Design review of a nanobody against a DUF3168 domain-containing protein

The starting design is a nanobody (VHH) of 117 residues that sits across the strands and neighboring loops of its target, a DUF3168 domain-containing protein from Bacillales. All structures and binding effects here are model predictions, so experiments might show something different.

Target sequence: MARKTALWPLQVAIFQRLSNDATVTSLVSGVFDHVPSNQPFPYIRIGEPIKEPFTDKTSNGEEVSLVIHTWSDAMGKKQSYDIIEAAENALYGQPLSLSSGFSIVKMDEPRSQVFDDIDGKTNHGVIRVKFWIK

Starting design: EVQLVESGGGLVQPGGSLTLSCAASGFTSPPDFMAWYRQAPGKKRELVAYIFSDGQSDYMKSVKGRFTISRDNAKNSVYLQMNSLRAEDTAVYYCAAIGHEGLDMYWGQGTLVTVSS

Structure prediction before any mutation:
Amino acid sequence: MARKTALWPLQVAIFQRLSNDATVTSLVSGVFDHVPSNQPFPYIRIGEPIKEPFTDKTSNGEEVSLVIHTWSDAMGKKQSYDIIEAAENALYGQPLSLSSGFSIVKMDEPRSQVFDDIDGKTNHGVIRVKFWIK
Amino acid sequence: EVQLVESGGGLVQPGGSLTLSCAASGFTSPPDFMAWYRQAPGKKRELVAYIFSDGQSDYMKSVKGRFTISRDNAKNSVYLQMNSLRAEDTAVYYCAAIGHEGLDMYWGQGTLVTVSS
């Protein structure tokens, strides 16, 4: 009954990877799973991971996805795209190590977009990431 | 398939209150992000309030303190309590969601709120 899940190990790994990447940290005021009040733009928020079982004939793995949000107040979408590119490169181009004995079998290529300005001043970027973890 | 259905719009006098509801179906897990946008005639659609699956929320400045967003993850529903309504709040209000799967942000068809004497 004590089935373990990789949700927290994955969230920690993503947080640490983005928070320690030189390009990401040069572009944002911070990376958060819970954004402080009045955080200066731009910043990254890591959403909650969601899992579904993925099963093969010999073991169960986990399909885990999460959404990463970027918030920017620069005119136009360039700052958001730069942040997205840096975050994607930090996550997709290098292996992530997970605690608690989990390993990543595969990461899908991230999918991303930037949505319309909030109040004409704020850009909301989204990066969807998916991992298969055993 | 994903569907978002808004309800609760209508005609209300200045200073009045309304509650908007949005029921989401077709998601296998609670959406990561749910939001209310609005669009007044001749204006761009603008984000009014948003809420993440852990309950963290925020609001555009002109509605902060008057509007409250909330969600019920078990029902995949989001609500907007609108108090102290003003004429400038008149708009079509749209429910939106970002799921963990799918291609884009999902949108409802909108519900009209008219604030008029």

Residues are numbered sequentially along each chain, not by an antibody scheme. In CDR1, binder D32 and F33 meet target H69. CDR2 covers target R45, H69 and W71, with a salt bridge from binder D54 to target R45. CDR3 spans target I50, R111, F115, V126 and R128, while framework residue L47 rests on target W71. This design is the initial running best.

The first candidate, S29F in CDR1, is predicted to leave binding about unchanged. Serine touches target I50, and phenylalanine extends that contact to E52 and P53. Several CDR3 contacts disappear, however, which may offset the added surface. S29 stays.

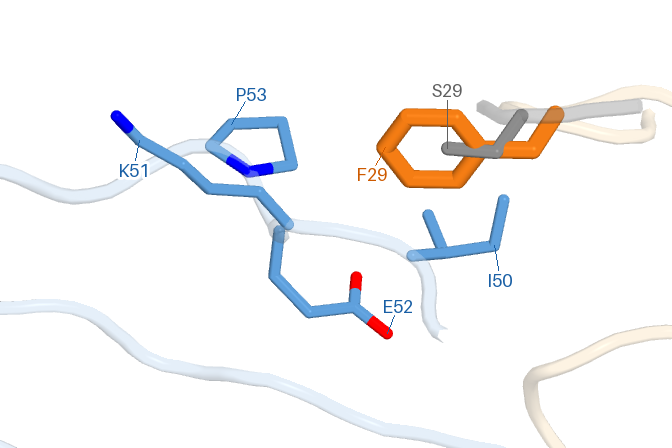
S29F is shown with the old side chain in gray, the new one in orange, and target I50, K51, E52 and P53 in blue. Dashes in these pictures mark polar contacts in a single prediction; a bond that most other predictions lack is treated as absent in the text.

For F52L in CDR2, predicted binding is far worse than that of the running best. Phenylalanine lies against target R45 and H69, whose flat side chains can stack with an aromatic ring. The leucine variant has no reliable pose, so lost stacking is only a plausible explanation.

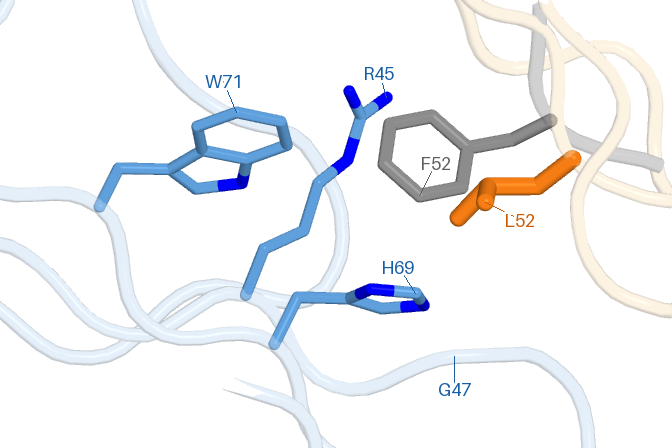
F52L is shown beside target R45, G47, H69 and W71.

Modeling suggests that F52V loosens binding relative to the running best. This complex cannot be placed with confidence either, but a short, branched valine would probably cover less of target R45 and H69 than the ring does.

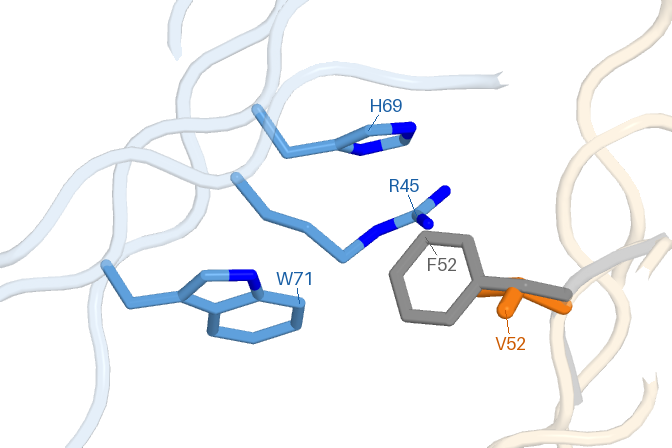
F52V is shown with target R45, H69 and W71.

With F33L in CDR1, the binder's predicted hold on the target loosens. The original phenylalanine nestles among target H69, W71 and H124. Leucine keeps the hydrophobic character but may fit these rings less well, although its pose is too uncertain to tell.

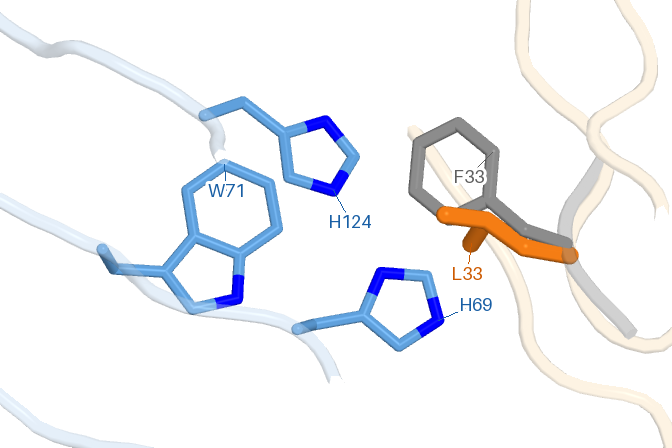
F33L is laid onto the earlier design's pose, near target H69, W71 and H124.

The L103V variant, in CDR3, shows far better predicted binding. Leucine contributes a backbone hydrogen bond to target R128, whereas valine settles against target R111, S112, Q113 and V126. Nearby, the backbone of binder E101 gains a hydrogen bond to target R128 as G99 loses one, and binder H100 lets go of target S65. The compact, beta-branched side chain may let the loop sit more snugly on the strands. L103V is carried forward in the new running best.

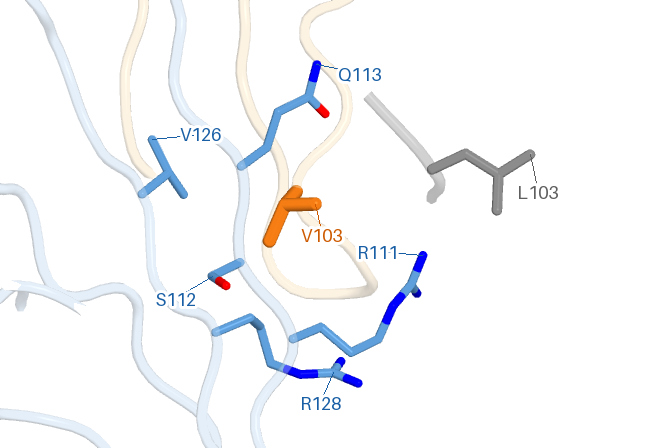
L103V is shown with the old binder laid onto the new pose, among target R111, S112, Q113, V126 and R128.

With T28I in CDR1, computed affinity roughly matches the running best. Threonine only grazes target P53, and isoleucine makes fuller contact with it. Extra hydrophobic surface against this loop apparently adds little, and T28 stays.

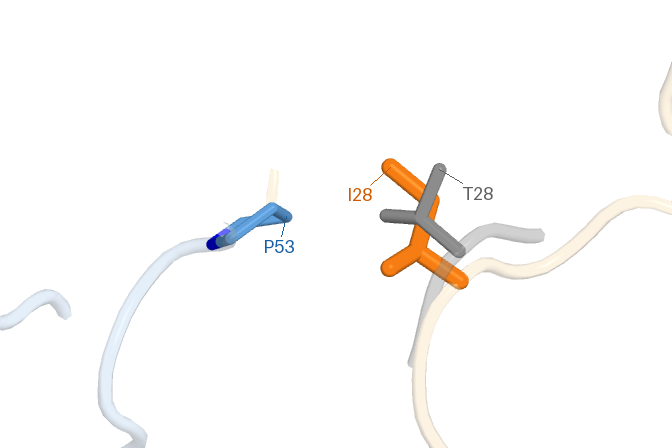
T28I is shown next to target P53.

The prediction for F33H points to much poorer binding. Histidine still meets target H69 and H124 but loses the contact phenylalanine makes with W71. Taken with the leucine result, this suggests that the site prefers a ring that is both large and nonpolar.

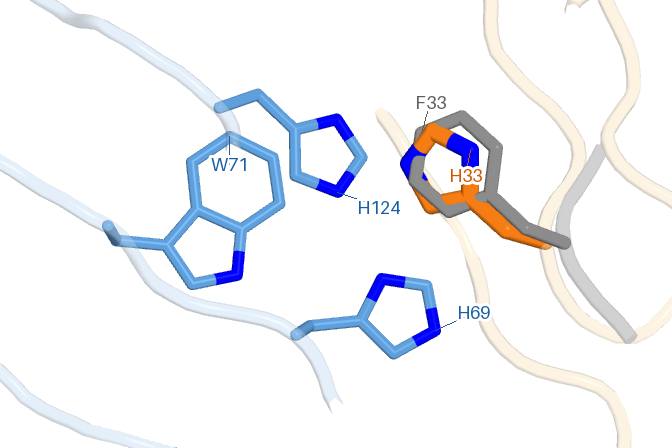
F33H is shown with target H69, W71 and H124.

For V103M, the modeled interface is far worse than that of the running best. Methionine keeps contact with target R111 but gives up S112, Q113 and V126. The loop's hydrogen bonds largely return to their starting pattern, including the one from the backbone of binder position 103 to target R128. Like leucine, methionine may be too long for the fit that valine achieves.

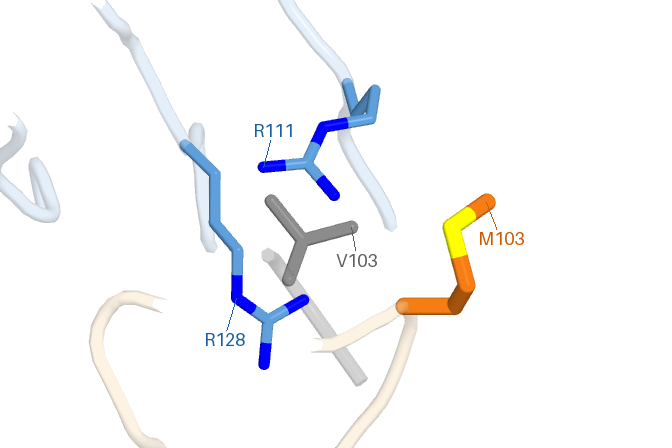
V103M is shown with the old binder laid onto the new pose, beside target R111 and R128.

The modeled complex suggests that Q56N in CDR2 weakens binding relative to the running best. Glutamine lies against target H34 and V35 and hydrogen bonds to target R45 and the V35 backbone. Asparagine keeps the backbone bond and adds one to H34, but loses the R45 bond and the packing against V35. Its shorter reach may be the cause, though contacts also shift elsewhere: binder D32 and I98 lose some packing, while binder Y50 gains a hydrogen bond to target Y43.

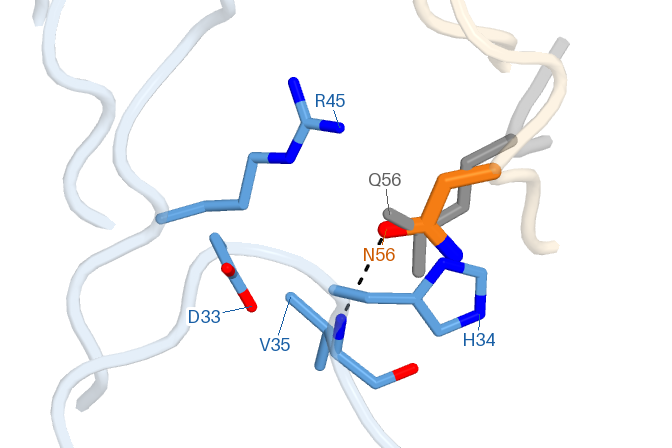
Q56N is shown with target D33, H34, V35 and R45.

With D32L in CDR1, the predicted hold loosens sharply. Aspartate touches target V67 and hydrogen bonds to target H69. A leucine side chain cannot form that bond, which may explain the drop, but there is no dependable pose to check this against.

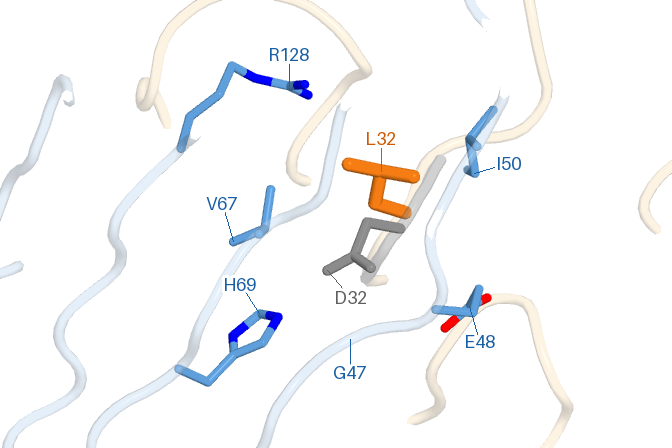
D32L is shown amid target residues including I50, V67, H69 and R128.

The H100T variant, in CDR3, shows much poorer computed binding. In the running best, histidine leans on target I50 and its backbone hydrogen bonds to target R128. Threonine may reach I50 less well or alter the shape of the loop, though the variant's placement is unresolved.

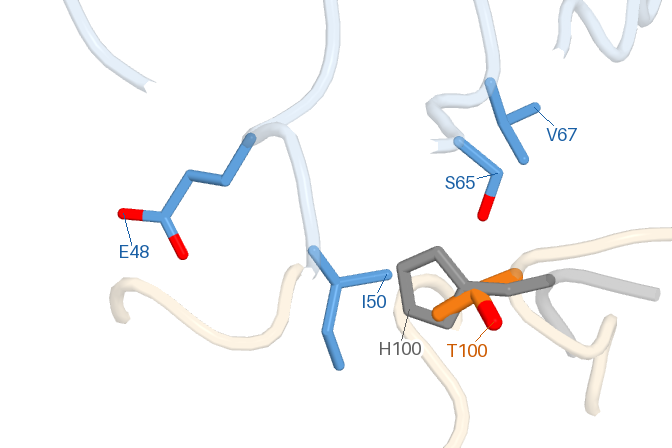
H100T is laid onto the earlier design's pose, near target E48, I50, S65 and V67.

With Y50E in CDR2, expected affinity falls far below the running best. Tyrosine rests against target W71, and glutamate would replace that aromatic partner with a charge that is costly to bury. This reading rests on chemistry, since no trustworthy pose emerges.

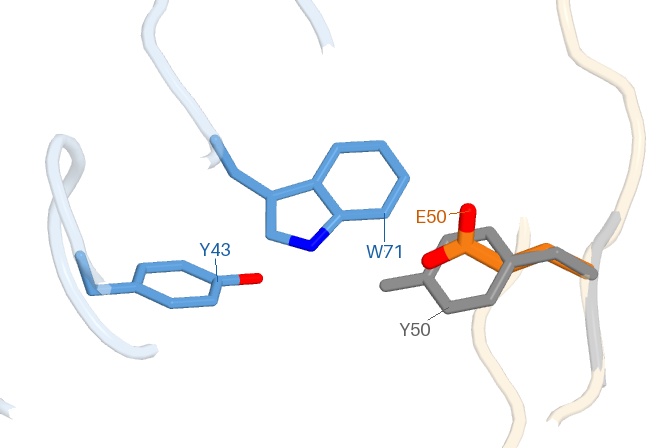
Y50E is laid onto the earlier design's pose, beside target Y43 and W71.

The prediction for D58Q in CDR2 suggests essentially unchanged binding. Aspartate has no consistent contact with the target, and glutamine merely brushes target V35 and P36. The position seems peripheral, and D58 stays.

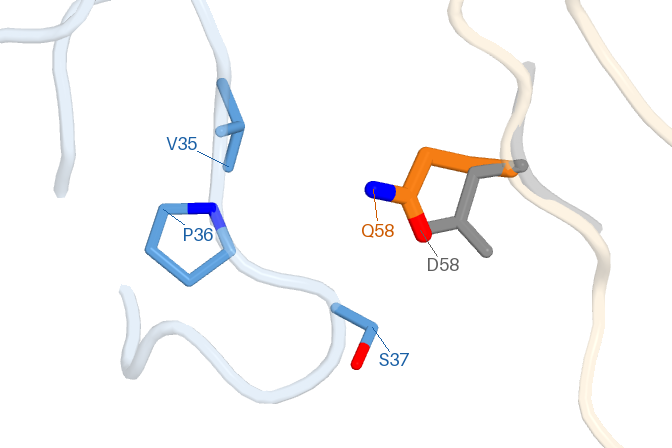
D58Q is shown near target V35, P36 and S37.

For F52T, predicted binding is far worse than that of the running best. Threonine still touches target R45 but no longer reaches H69. Binder I98 also leaves target V126, and the CDR3 backbone bonds to target R128 rearrange. A small side chain seems unable to bridge the two residues that phenylalanine covers.

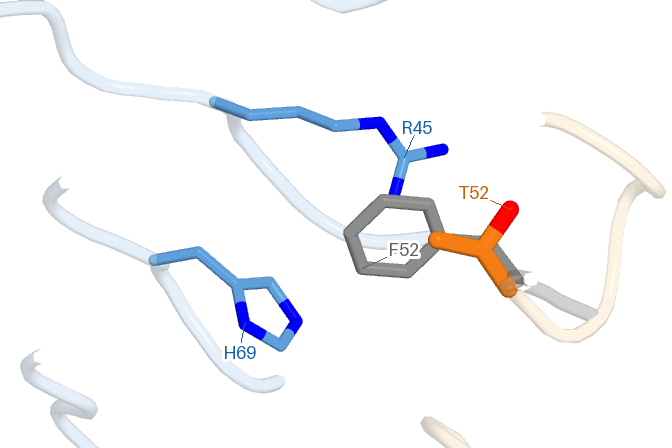
F52T is shown with target R45 and H69.

The modeled complex suggests that F52Y tightens binding relative to the running best. Tyrosine preserves the ring contacts with target R45 and H69 and adds a hydrogen bond to target W71. That addition appears to outweigh two losses, the bond from binder Q56 to target R45 and the contact of binder I98 with target V126. F52Y is carried forward.

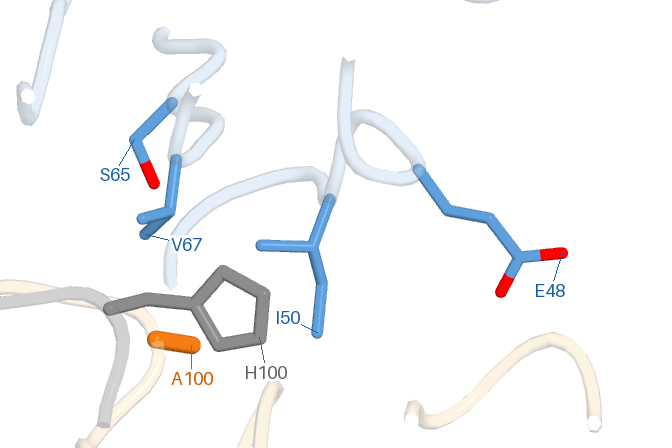
H100A is laid onto the earlier design's pose, near target E48, I50, S65 and V67.



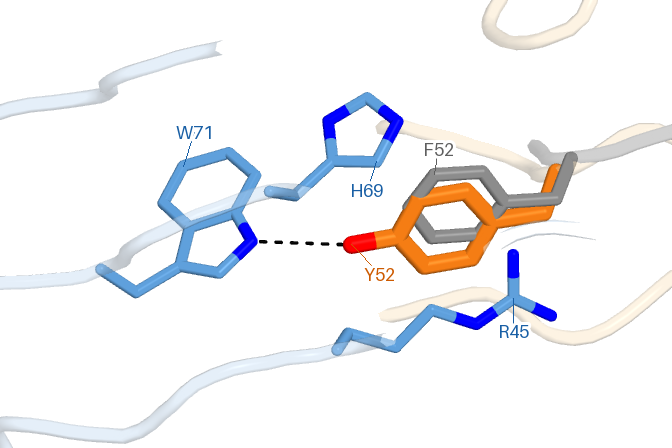
F52Y is shown with target R45, H69 and W71.

H100A, evaluated just before F52Y against the L103V running best, greatly loosens the predicted hold and is not kept. Alanine removes the ring that meets target I50. The variant has no reliable pose, but together with H100T it suggests that the histidine side chain matters.

The best design overall is L103V+F52Y, which has a confidently modeled interface and is predicted to bind far better than the start.

Its sequence: EVQLVESGGGLVQPGGSLTLSCAASGFTSPPDFMAWYRQAPGKKRELVAYIYSDGQSDYMKSVKGRFTISRDNAKNSVYLQMNSLRAEDTAVYYCAAIGHEGVDMYWGQGTLVTVSS

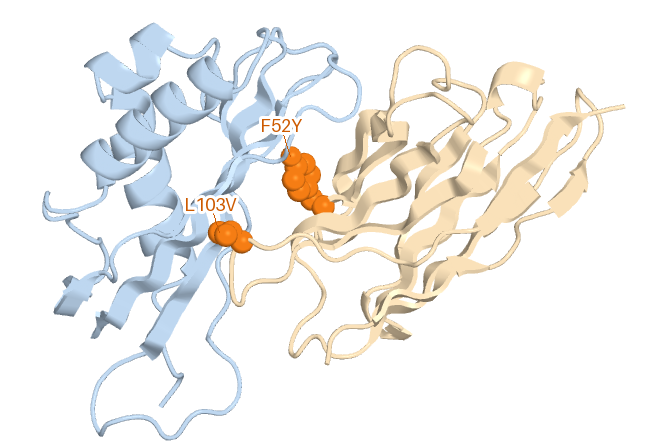
The whole complex is shown with the target in pale blue, the binder in pale orange, and the side chains from L103V+F52Y as orange spheres.

Against this target, the predictions favor aromatic side chains around target R45, H69, W71 and H124: phenylalanine at binder position 33, tyrosine at 50, and a ring at 52, preferably tyrosine for its added hydrogen bond. They favor a compact valine at binder position 103, against target R111 to Q113 and V126. They also favor keeping binder D32 for its bond to target H69, Q56 for its reach along target H34 and V35, and H100 beside target I50.

The substitutions predicted to weaken binding are leucine or histidine at binder position 33, glutamate at 50, the nonaromatic residues tried at 52, leucine at 32, shorter side chains at 56 or 100, and longer ones at 103. The extra contacts tried at 28, 29 and 58 bring no clear predicted gain.